User: The target is an LXG domain-containing protein from Clostridium, possibly just one domain of it, and the binder is a nanobody.

Target sequence: MDKQIELKRLIADFNVVVNRLNKADKYFNNESDRKCTDEDFEKFEPTYTSLLKQASEFANRIENFIGRPLTTYESLHGINI

Starting nanobody: QVQLQESGGGLVQAGGSLRLSCAVSGSISNIKIMDWYRQAPGKQRELVASLIFGSITKYADSVKGRFTITRDNAKNTVYLQMNSLKPEDTAVYYCHAAKGLLSLWVEGLQYWGQGTQVTVSS

Predicted structure:
């Protein structure tokens, strides 16, 4: 019971981080009227570094729970609950 | 499955130029980050140039102003134009790809080529 609740919380947190990284990917891929610059990316760099670290930490913990590596889809788009 | 194939390496005299190519094949949707790395004998692999999200470029200080990374989307190919080559640029050059920012931390979502040798003689 507590194990199932913890896994659901890890998956939710992982999915939030993955969503934020994908939104950043869209922004820096110039999917708006405003073009991204090196300066824009430099300002974001500390944030994306933190998000990458969080995603890695959540992914490792989830993999330990489920006994398998995440799939490519799960790693890029999050895990279906 | 993404496969990367480098080409264009060779022997060149100092002051010369080479253009490296990295052809991308396989499932290439959402490849957003393309890099060139190099590794000289007895040294660690180092980042040389990055093309991030198709327009953001980054270069190692040692190659700024001499090297240029570009992409041809129609050919699914990334280029490294290397000008004013020095003996210190001698290395195996590797192409590297990732599908986005998240992919930089997920080992199975990064892809590497086999490398191409660049040798710069004085």
């Amino acid at each position: 019971m507590d194990k199932q609740i913890e896994l659901k919380r890890l998956i939710a947190d992982f999915n939030v981080v993955v969503n934020r990284l994908n939104k950043a990917d869209k922004y820096f891929n110039n999917e708006s009227d405003r073009k991204c610059t090196d300066e824009d990316f430099e300002k974001f760099e500390p944030t994306y570094t933190s998000l990458l670290k969080q995603a890695s930490e959540f992914a490792n913990r989830i993999e330990n729970f489920i006994g398998r590596p995440l799939t490519t889809y799960e790693s890029l788009h999050g895990i279906n609950i | 499955q993404v496969q990367l194939q480098e080409s264009g390496g060779g022997l060149v005299q100092a002051g010369g130029s080479l253009r490296l190519s990295c052809a991308v094949s396989g499932s290439i949707s959402n490849i957003k980050i393309m890099d060139w790395y190099r590794q000289a004998p007895g040294k660690q692999r180092e980042l040389v140039a990055s093309l991030i999200f198709g327009s953001i470029t980054k270069y190692a200080d040692s190659v700024k102003g001499r090297f240029t990374i570009t992409r041809d989307n129609a050919k699914n190919t990334v280029y490294l134009q290397m000008n004013s080559l020095k003996p210190e640029d001698t290395a195996v050059y590797y192409c590297h790809a990732a599908k986005g920012l998240l992919s930089l931390w997920v080992e199975g979502l990064q892809y590497w080529g086999q490398g191409t040798q660049v040798t710069v003689s004085s």

Where is the site?

Model: It is a largely helical surface of the target, mixing hydrophobic residues such as Leu21, Phe41 and Leu76 with acidic ones such as Asp25, Asp38 and Glu45. The nanobody meets it mainly through its CDR2 and CDR3 loops. Numbering runs sequentially along each chain, not by an antibody scheme. All structures and binding outcomes here are computed, not measured.

User: The binder's Phe53, in CDR2, rests against the target's Asp25, Phe28 and Asn29. Does p.Phe53Tyr loosen the binder's hold?

Model: Yes, the predicted hold is reduced, and the mutant has no reliable pose. Tyrosine adds only a hydroxyl, so this patch may be a poor place for extra polarity.

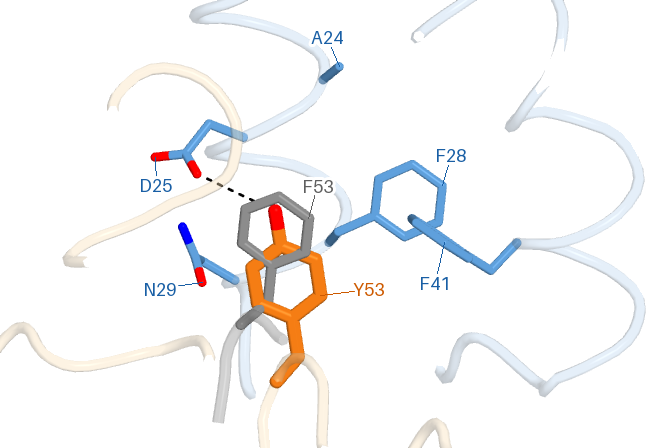
The p.Phe53Tyr edit near target Asp25, Phe28 and Asn29, with the old side chain gray, the new one orange and target residues blue. These views use one predicted model apiece and draw its polar contacts as dashes; a bond that most other predictions lack is treated as absent in the text.

User: Gly100, in the binder's CDR3, only grazes target Asp25. Is p.Gly100Ser a gain-of-affinity edit?

Model: No, it reduces predicted affinity, and the binder's placement becomes uncertain. So light a contact explains little; the loop may need glycine's backbone freedom.

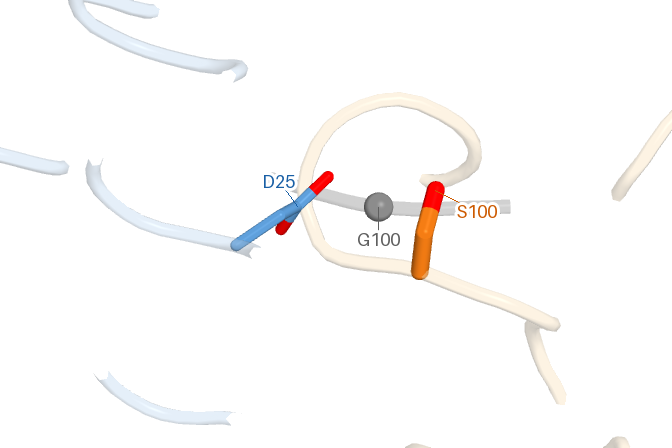
The p.Gly100Ser edit beside target Asp25.

User: The binder's Trp105, also in CDR3, lies against target Ser56. Is binding diminished in the p.Trp105Tyr mutant?

Model: Yes, modelled binding is diminished, with no trustworthy pose. With the loop as it stands, the smaller ring may cover too little of the target.

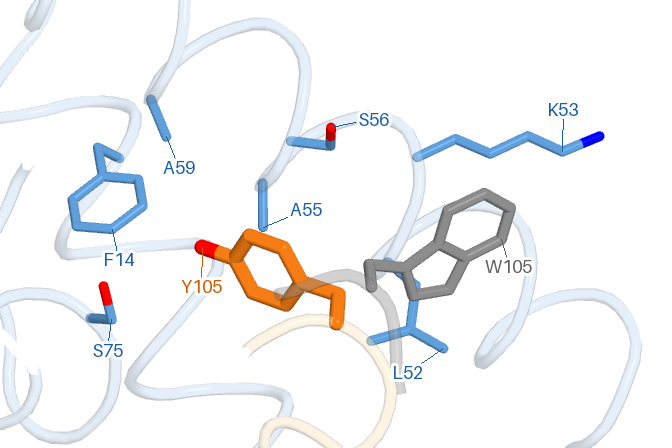
The p.Trp105Tyr edit amid target Phe14, Leu52, Ser56 and Ser75.

User: Leu109, in the binder's CDR3, touches target Thr72 and Leu76. Describe how the p.Leu109Asn mutant binds compared with the parent sequence, the best design so far.

Model: It is predicted to bind more weakly, and it cannot be placed with confidence. Asparagine is about leucine's size, but its polar amide is probably a poor partner for Leu76.

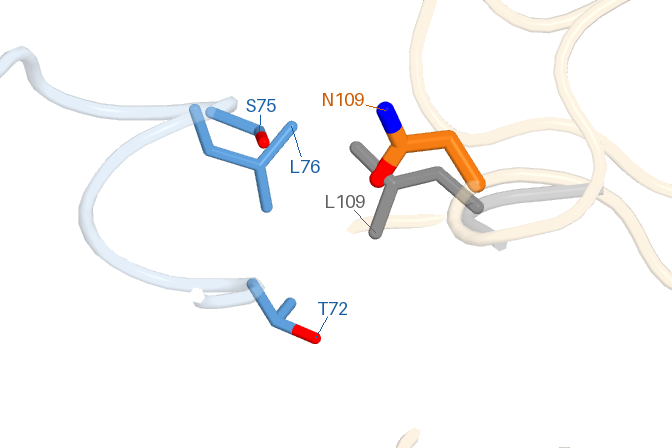
The p.Leu109Asn edit, laid onto the parent's pose, near target Thr72 and Leu76.

User: The binder's Leu101, in CDR3, nestles among target Leu21, Asp25, Phe41 and Tyr48, with a backbone hydrogen bond to Asp25. Does p.Leu101Phe weaken the hold?

Model: Yes, the computed hold is weaker, and no dependable pose emerges. Phenylalanine is still hydrophobic, so the likelier problem is fitting a larger, rigid ring among these neighbors.

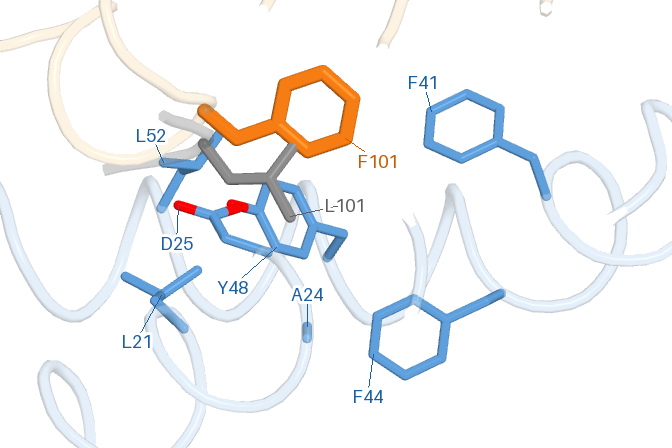
The p.Leu101Phe edit among target Leu21, Asp25, Phe41 and Tyr48.

User: Back at the binder's Trp105, which contacts target Ser56, does p.Trp105Leu gain affinity?

Model: No, expected affinity falls, and the docking is unresolved. Leucine, like tyrosine, offers less surface than tryptophan, which may matter in this parent sequence.

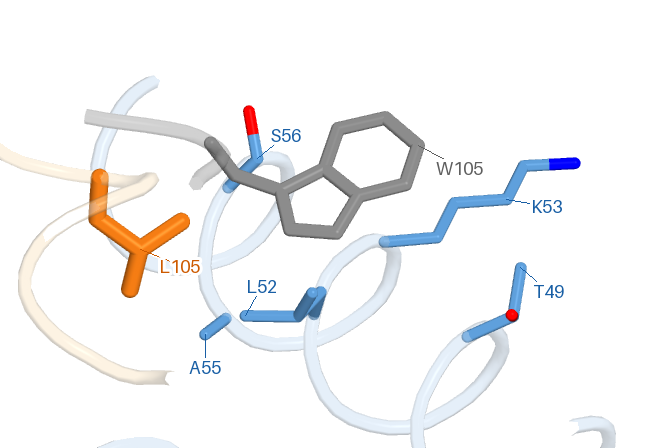
The p.Trp105Leu edit near target Leu52, Ala55 and Ser56.

User: Is binding diminished by p.Phe53Glu, which replaces the binder's ring against target Asp25, Phe28 and Asn29?

Model: Yes, it is predicted to be diminished, with no convincing pose. Glutamate gives up the aromatic contact and could be repelled by Asp25. Together with the tyrosine result, this suggests a preference for a nonpolar side chain.

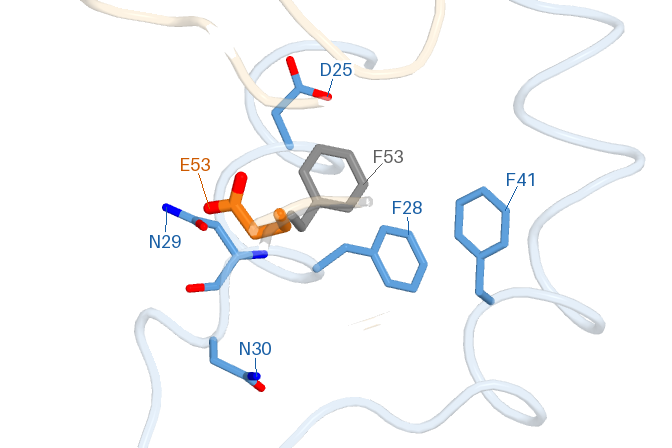
The p.Phe53Glu edit, laid onto the parent's pose, near target Asp25, Phe28 and Asn29.

User: Ile52, in the binder's CDR2, leans on target Phe41. How does the p.Ile52Tyr mutant compare with the parent sequence?

Model: Its modelled binding is weaker, and its position on the target is unclear. Aromatic rings can pair well, but there may be room here only for something compact.

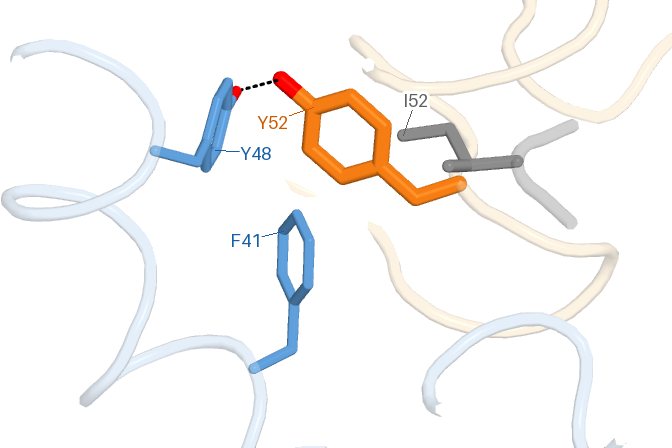
The p.Ile52Tyr edit beside target Phe41 and Tyr48.

User: Does p.Leu101Arg reduce the hold, where the binder's leucine meets target Leu21, Asp25, Phe41 and Tyr48?

Model: Yes, the predicted hold is reduced, and the mutant finds no settled pose. Arginine could in principle pair with Asp25, but the surroundings are mostly hydrophobic. Like phenylalanine, it may also be too large.

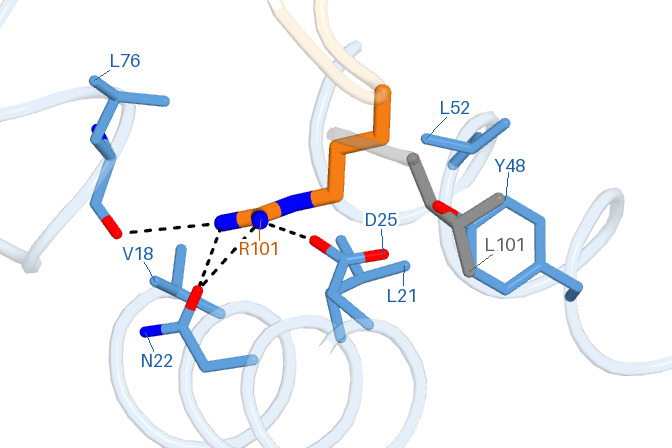
The p.Leu101Arg edit near target Leu21, Asp25 and Tyr48.

User: Next door, the binder's Leu102 contacts target Val18, Leu21 and Leu76. Is p.Leu102Val a gain-of-affinity edit?

Model: Yes, predicted affinity improves, and this mutant becomes the parent sequence. Val102 keeps Leu21 and Leu76, leaves Val18, and gains contact with Asn22 and a backbone hydrogen bond to Asp25. Elsewhere, binder Leu101 reaches target Ala24 and binder Thr57 forms hydrogen bonds to target Asp38, while binder Lys58 leaves target Phe41. The shorter side chain may let the loop settle closer, shifting the wider interface.

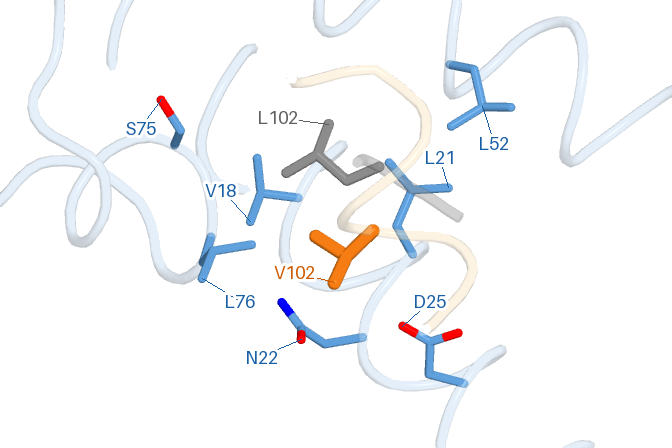
The p.Leu102Val edit among target Val18, Leu21, Asn22, Asp25 and Leu76.

User: The binder's Thr57, in CDR2, now bonds to target Asp38 through both backbone and side chain. Is binding diminished in the p.Thr57Val mutant?

Model: No, computed binding is about the same, and the parent sequence stays. Valine has threonine's shape without its hydroxyl and hardly reaches Asp38, so those hydrogen bonds seem to contribute little.

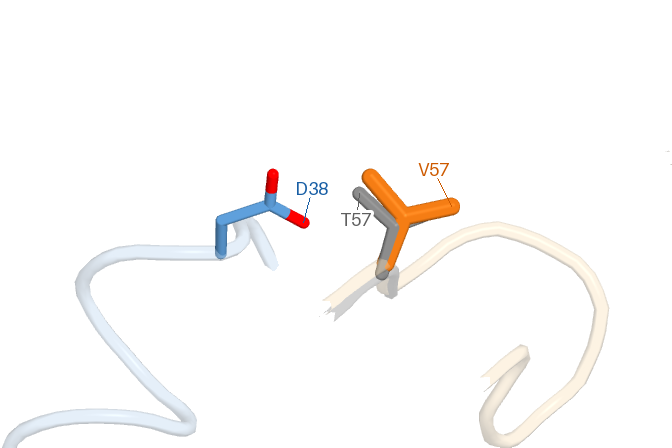
The p.Thr57Val edit beside target Asp38.

User: Leu104, in the binder's CDR3, sits against target Leu52. Describe how the p.Leu104Phe mutant binds relative to the parent sequence.

Model: It is predicted to bind far more weakly, with no credible pose. The two leucines probably fit closely, and a bulkier ring may push the loop away.

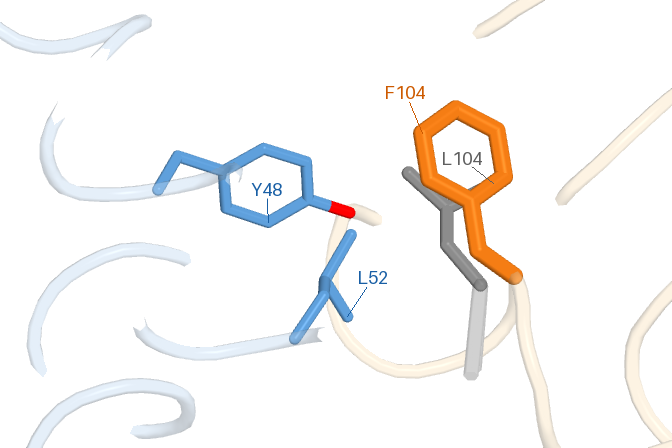
The p.Leu104Phe edit near target Tyr48 and Leu52.

User: Ser55, in the binder's CDR2, just brushes target Asp38. Does p.Ser55Pro loosen the hold?

Model: Yes, the modelled hold is looser, and the placement is unreliable. Losing that faint contact hardly accounts for it; proline may instead force the backbone into an unsuitable shape.

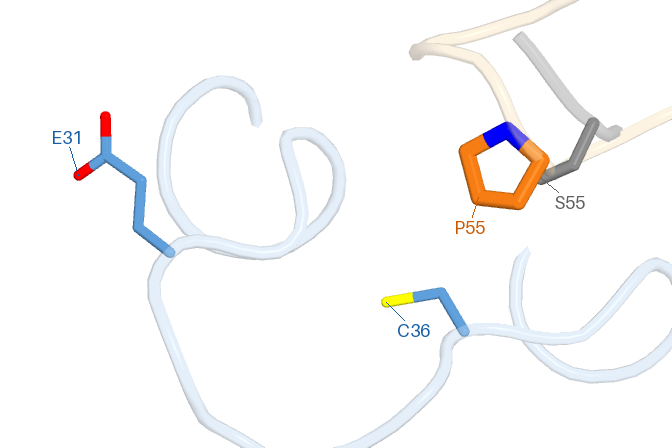
The p.Ser55Pro edit with target Glu31 and Cys36.

User: In the current parent sequence, the binder's Trp105 contacts target Phe14, Leu52, Ala55, Ser56, Ala59 and Ser75. Is p.Trp105Tyr a gain-of-affinity edit in this setting?

Model: Yes, predicted affinity improves, and the edit is kept alongside Val102. Tyr105 retains all those neighbors except Ala59 and adds a hydrogen bond to the backbone of Ser75, while binder Val102 loses touch with target Asn22. The same edit is unfavorable with Leu102, and the two parents differ only there. Val102 may seat the loop so that the tyrosine hydroxyl can reach its partner, making up for the smaller ring.

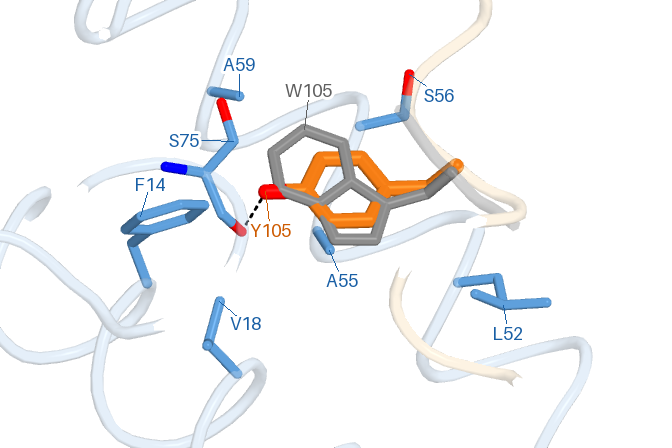
The p.Trp105Tyr edit amid target Phe14, Leu52, Ala55, Ser56, Ala59 and Ser75.

User: The binder's Thr57 now makes only glancing contact with target Asp38. Is binding diminished in the p.Thr57Pro mutant?

Model: Yes, predicted binding is greatly diminished, and no pose can be trusted. Since valine is tolerated in the previous parent, the missing hydroxyl is an unlikely cause. Proline removes the backbone NH and restricts rotation, which may distort CDR2.

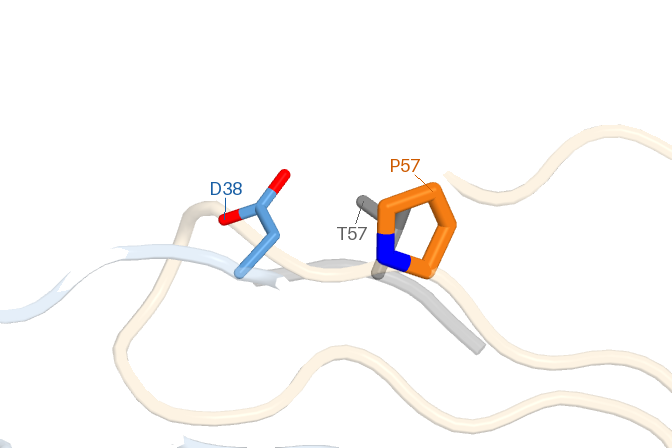
The p.Thr57Pro edit beside target Asp38.

User: Ser103, in the binder's CDR3, scarcely reaches target Leu76. Describe how the p.Ser103Tyr mutant binds compared with the parent sequence.

Model: It is expected to bind more tightly, and it becomes the parent sequence. Tyr103 lies against Leu76, probably covering hydrophobic surface that serine is too short to use.

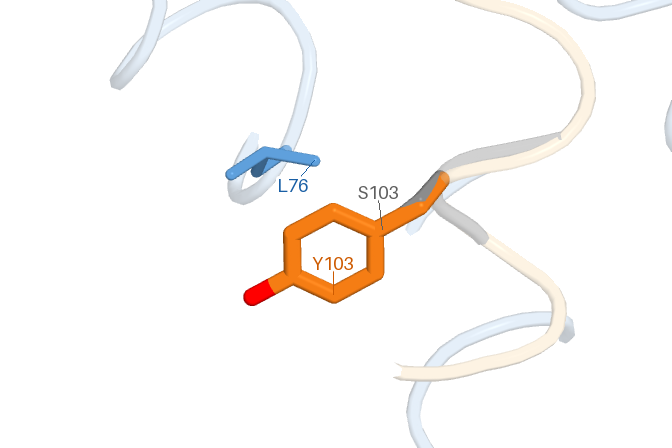
The p.Ser103Tyr edit beside target Leu76.

User: With the binder's Tyr103 resting on target Leu76, does p.Tyr103Val reduce the hold?

Model: Yes, the computed hold is much reduced, and the pose becomes uncertain, so Tyr103 stays. Hydrophobicity alone seems insufficient: valine lacks the ring's reach, and its branching next to the backbone may strain the loop.

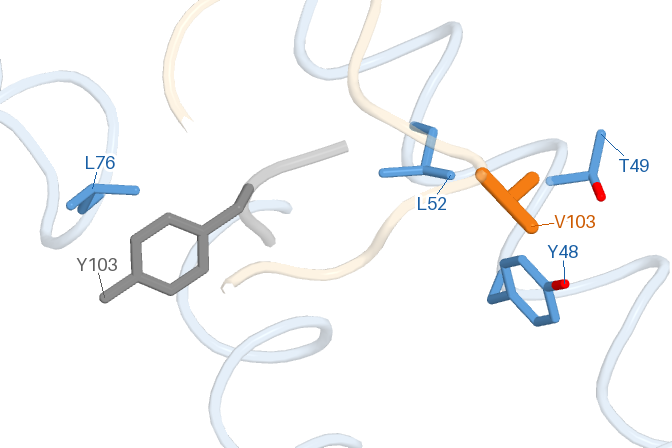
The p.Tyr103Val edit, laid onto the parent's pose, near target Leu52 and Leu76.

User: Which design comes out best overall?

Model: The one carrying p.Leu102Val, p.Ser103Tyr and p.Trp105Tyr, all in CDR3. It is predicted to bind far better than the starting nanobody, though its modelled interface is only moderately confident.

Final sequence: QVQLQESGGGLVQAGGSLRLSCAVSGSISNIKIMDWYRQAPGKQRELVASLIFGSITKYADSVKGRFTITRDNAKNTVYLQMNSLKPEDTAVYYCHAAKGLVYLYVEGLQYWGQGTQVTVSS

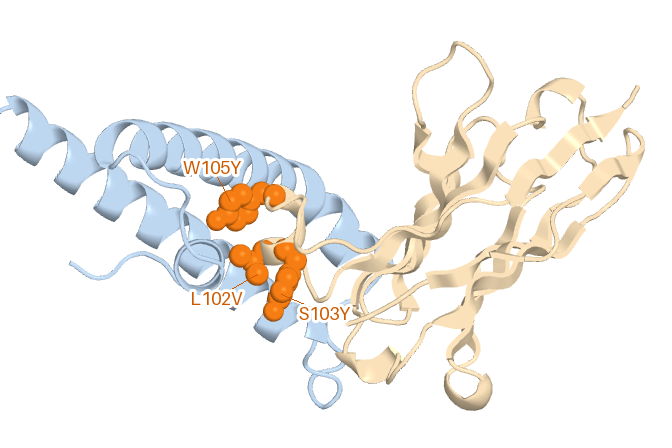
The final complex, with the target pale blue, the binder pale orange and the side chains that differ from the start as orange spheres.

User: What does this target want from a binder?

Model: The predictions favor a closely fitted, largely hydrophobic CDR3. Binder Leu101 sits by target Ala24 and Tyr48, the compact Val102 meets Leu21 and Leu76, and both form backbone hydrogen bonds to Asp25. Leucines suit position 104, against target Leu52, and position 109, against Thr72 and Leu76. Tyrosine is favored at 103, covering Leu76, and at 105, bonding to the Ser75 backbone, though the gain at 105 appears only with Val102 present.

In CDR2, the predictions favor a nonpolar ring at 53 against target Phe28 and the compact Ile52 against Phe41. The final model also has binder Ile56 on target Asp38 and Phe41, binder Lys58 in a salt bridge with Glu45, and CDR1's Lys32 hydrogen-bonded to Asn29, but no edit tests these.

The predictions argue against bulkier side chains at binder positions 52, 101 and 104, added polarity at 53 and 109, serine at 100, valine at 103, and proline at 55 or 57. They also favor judging each edit in its current loop, since a nearby change can reverse its effect.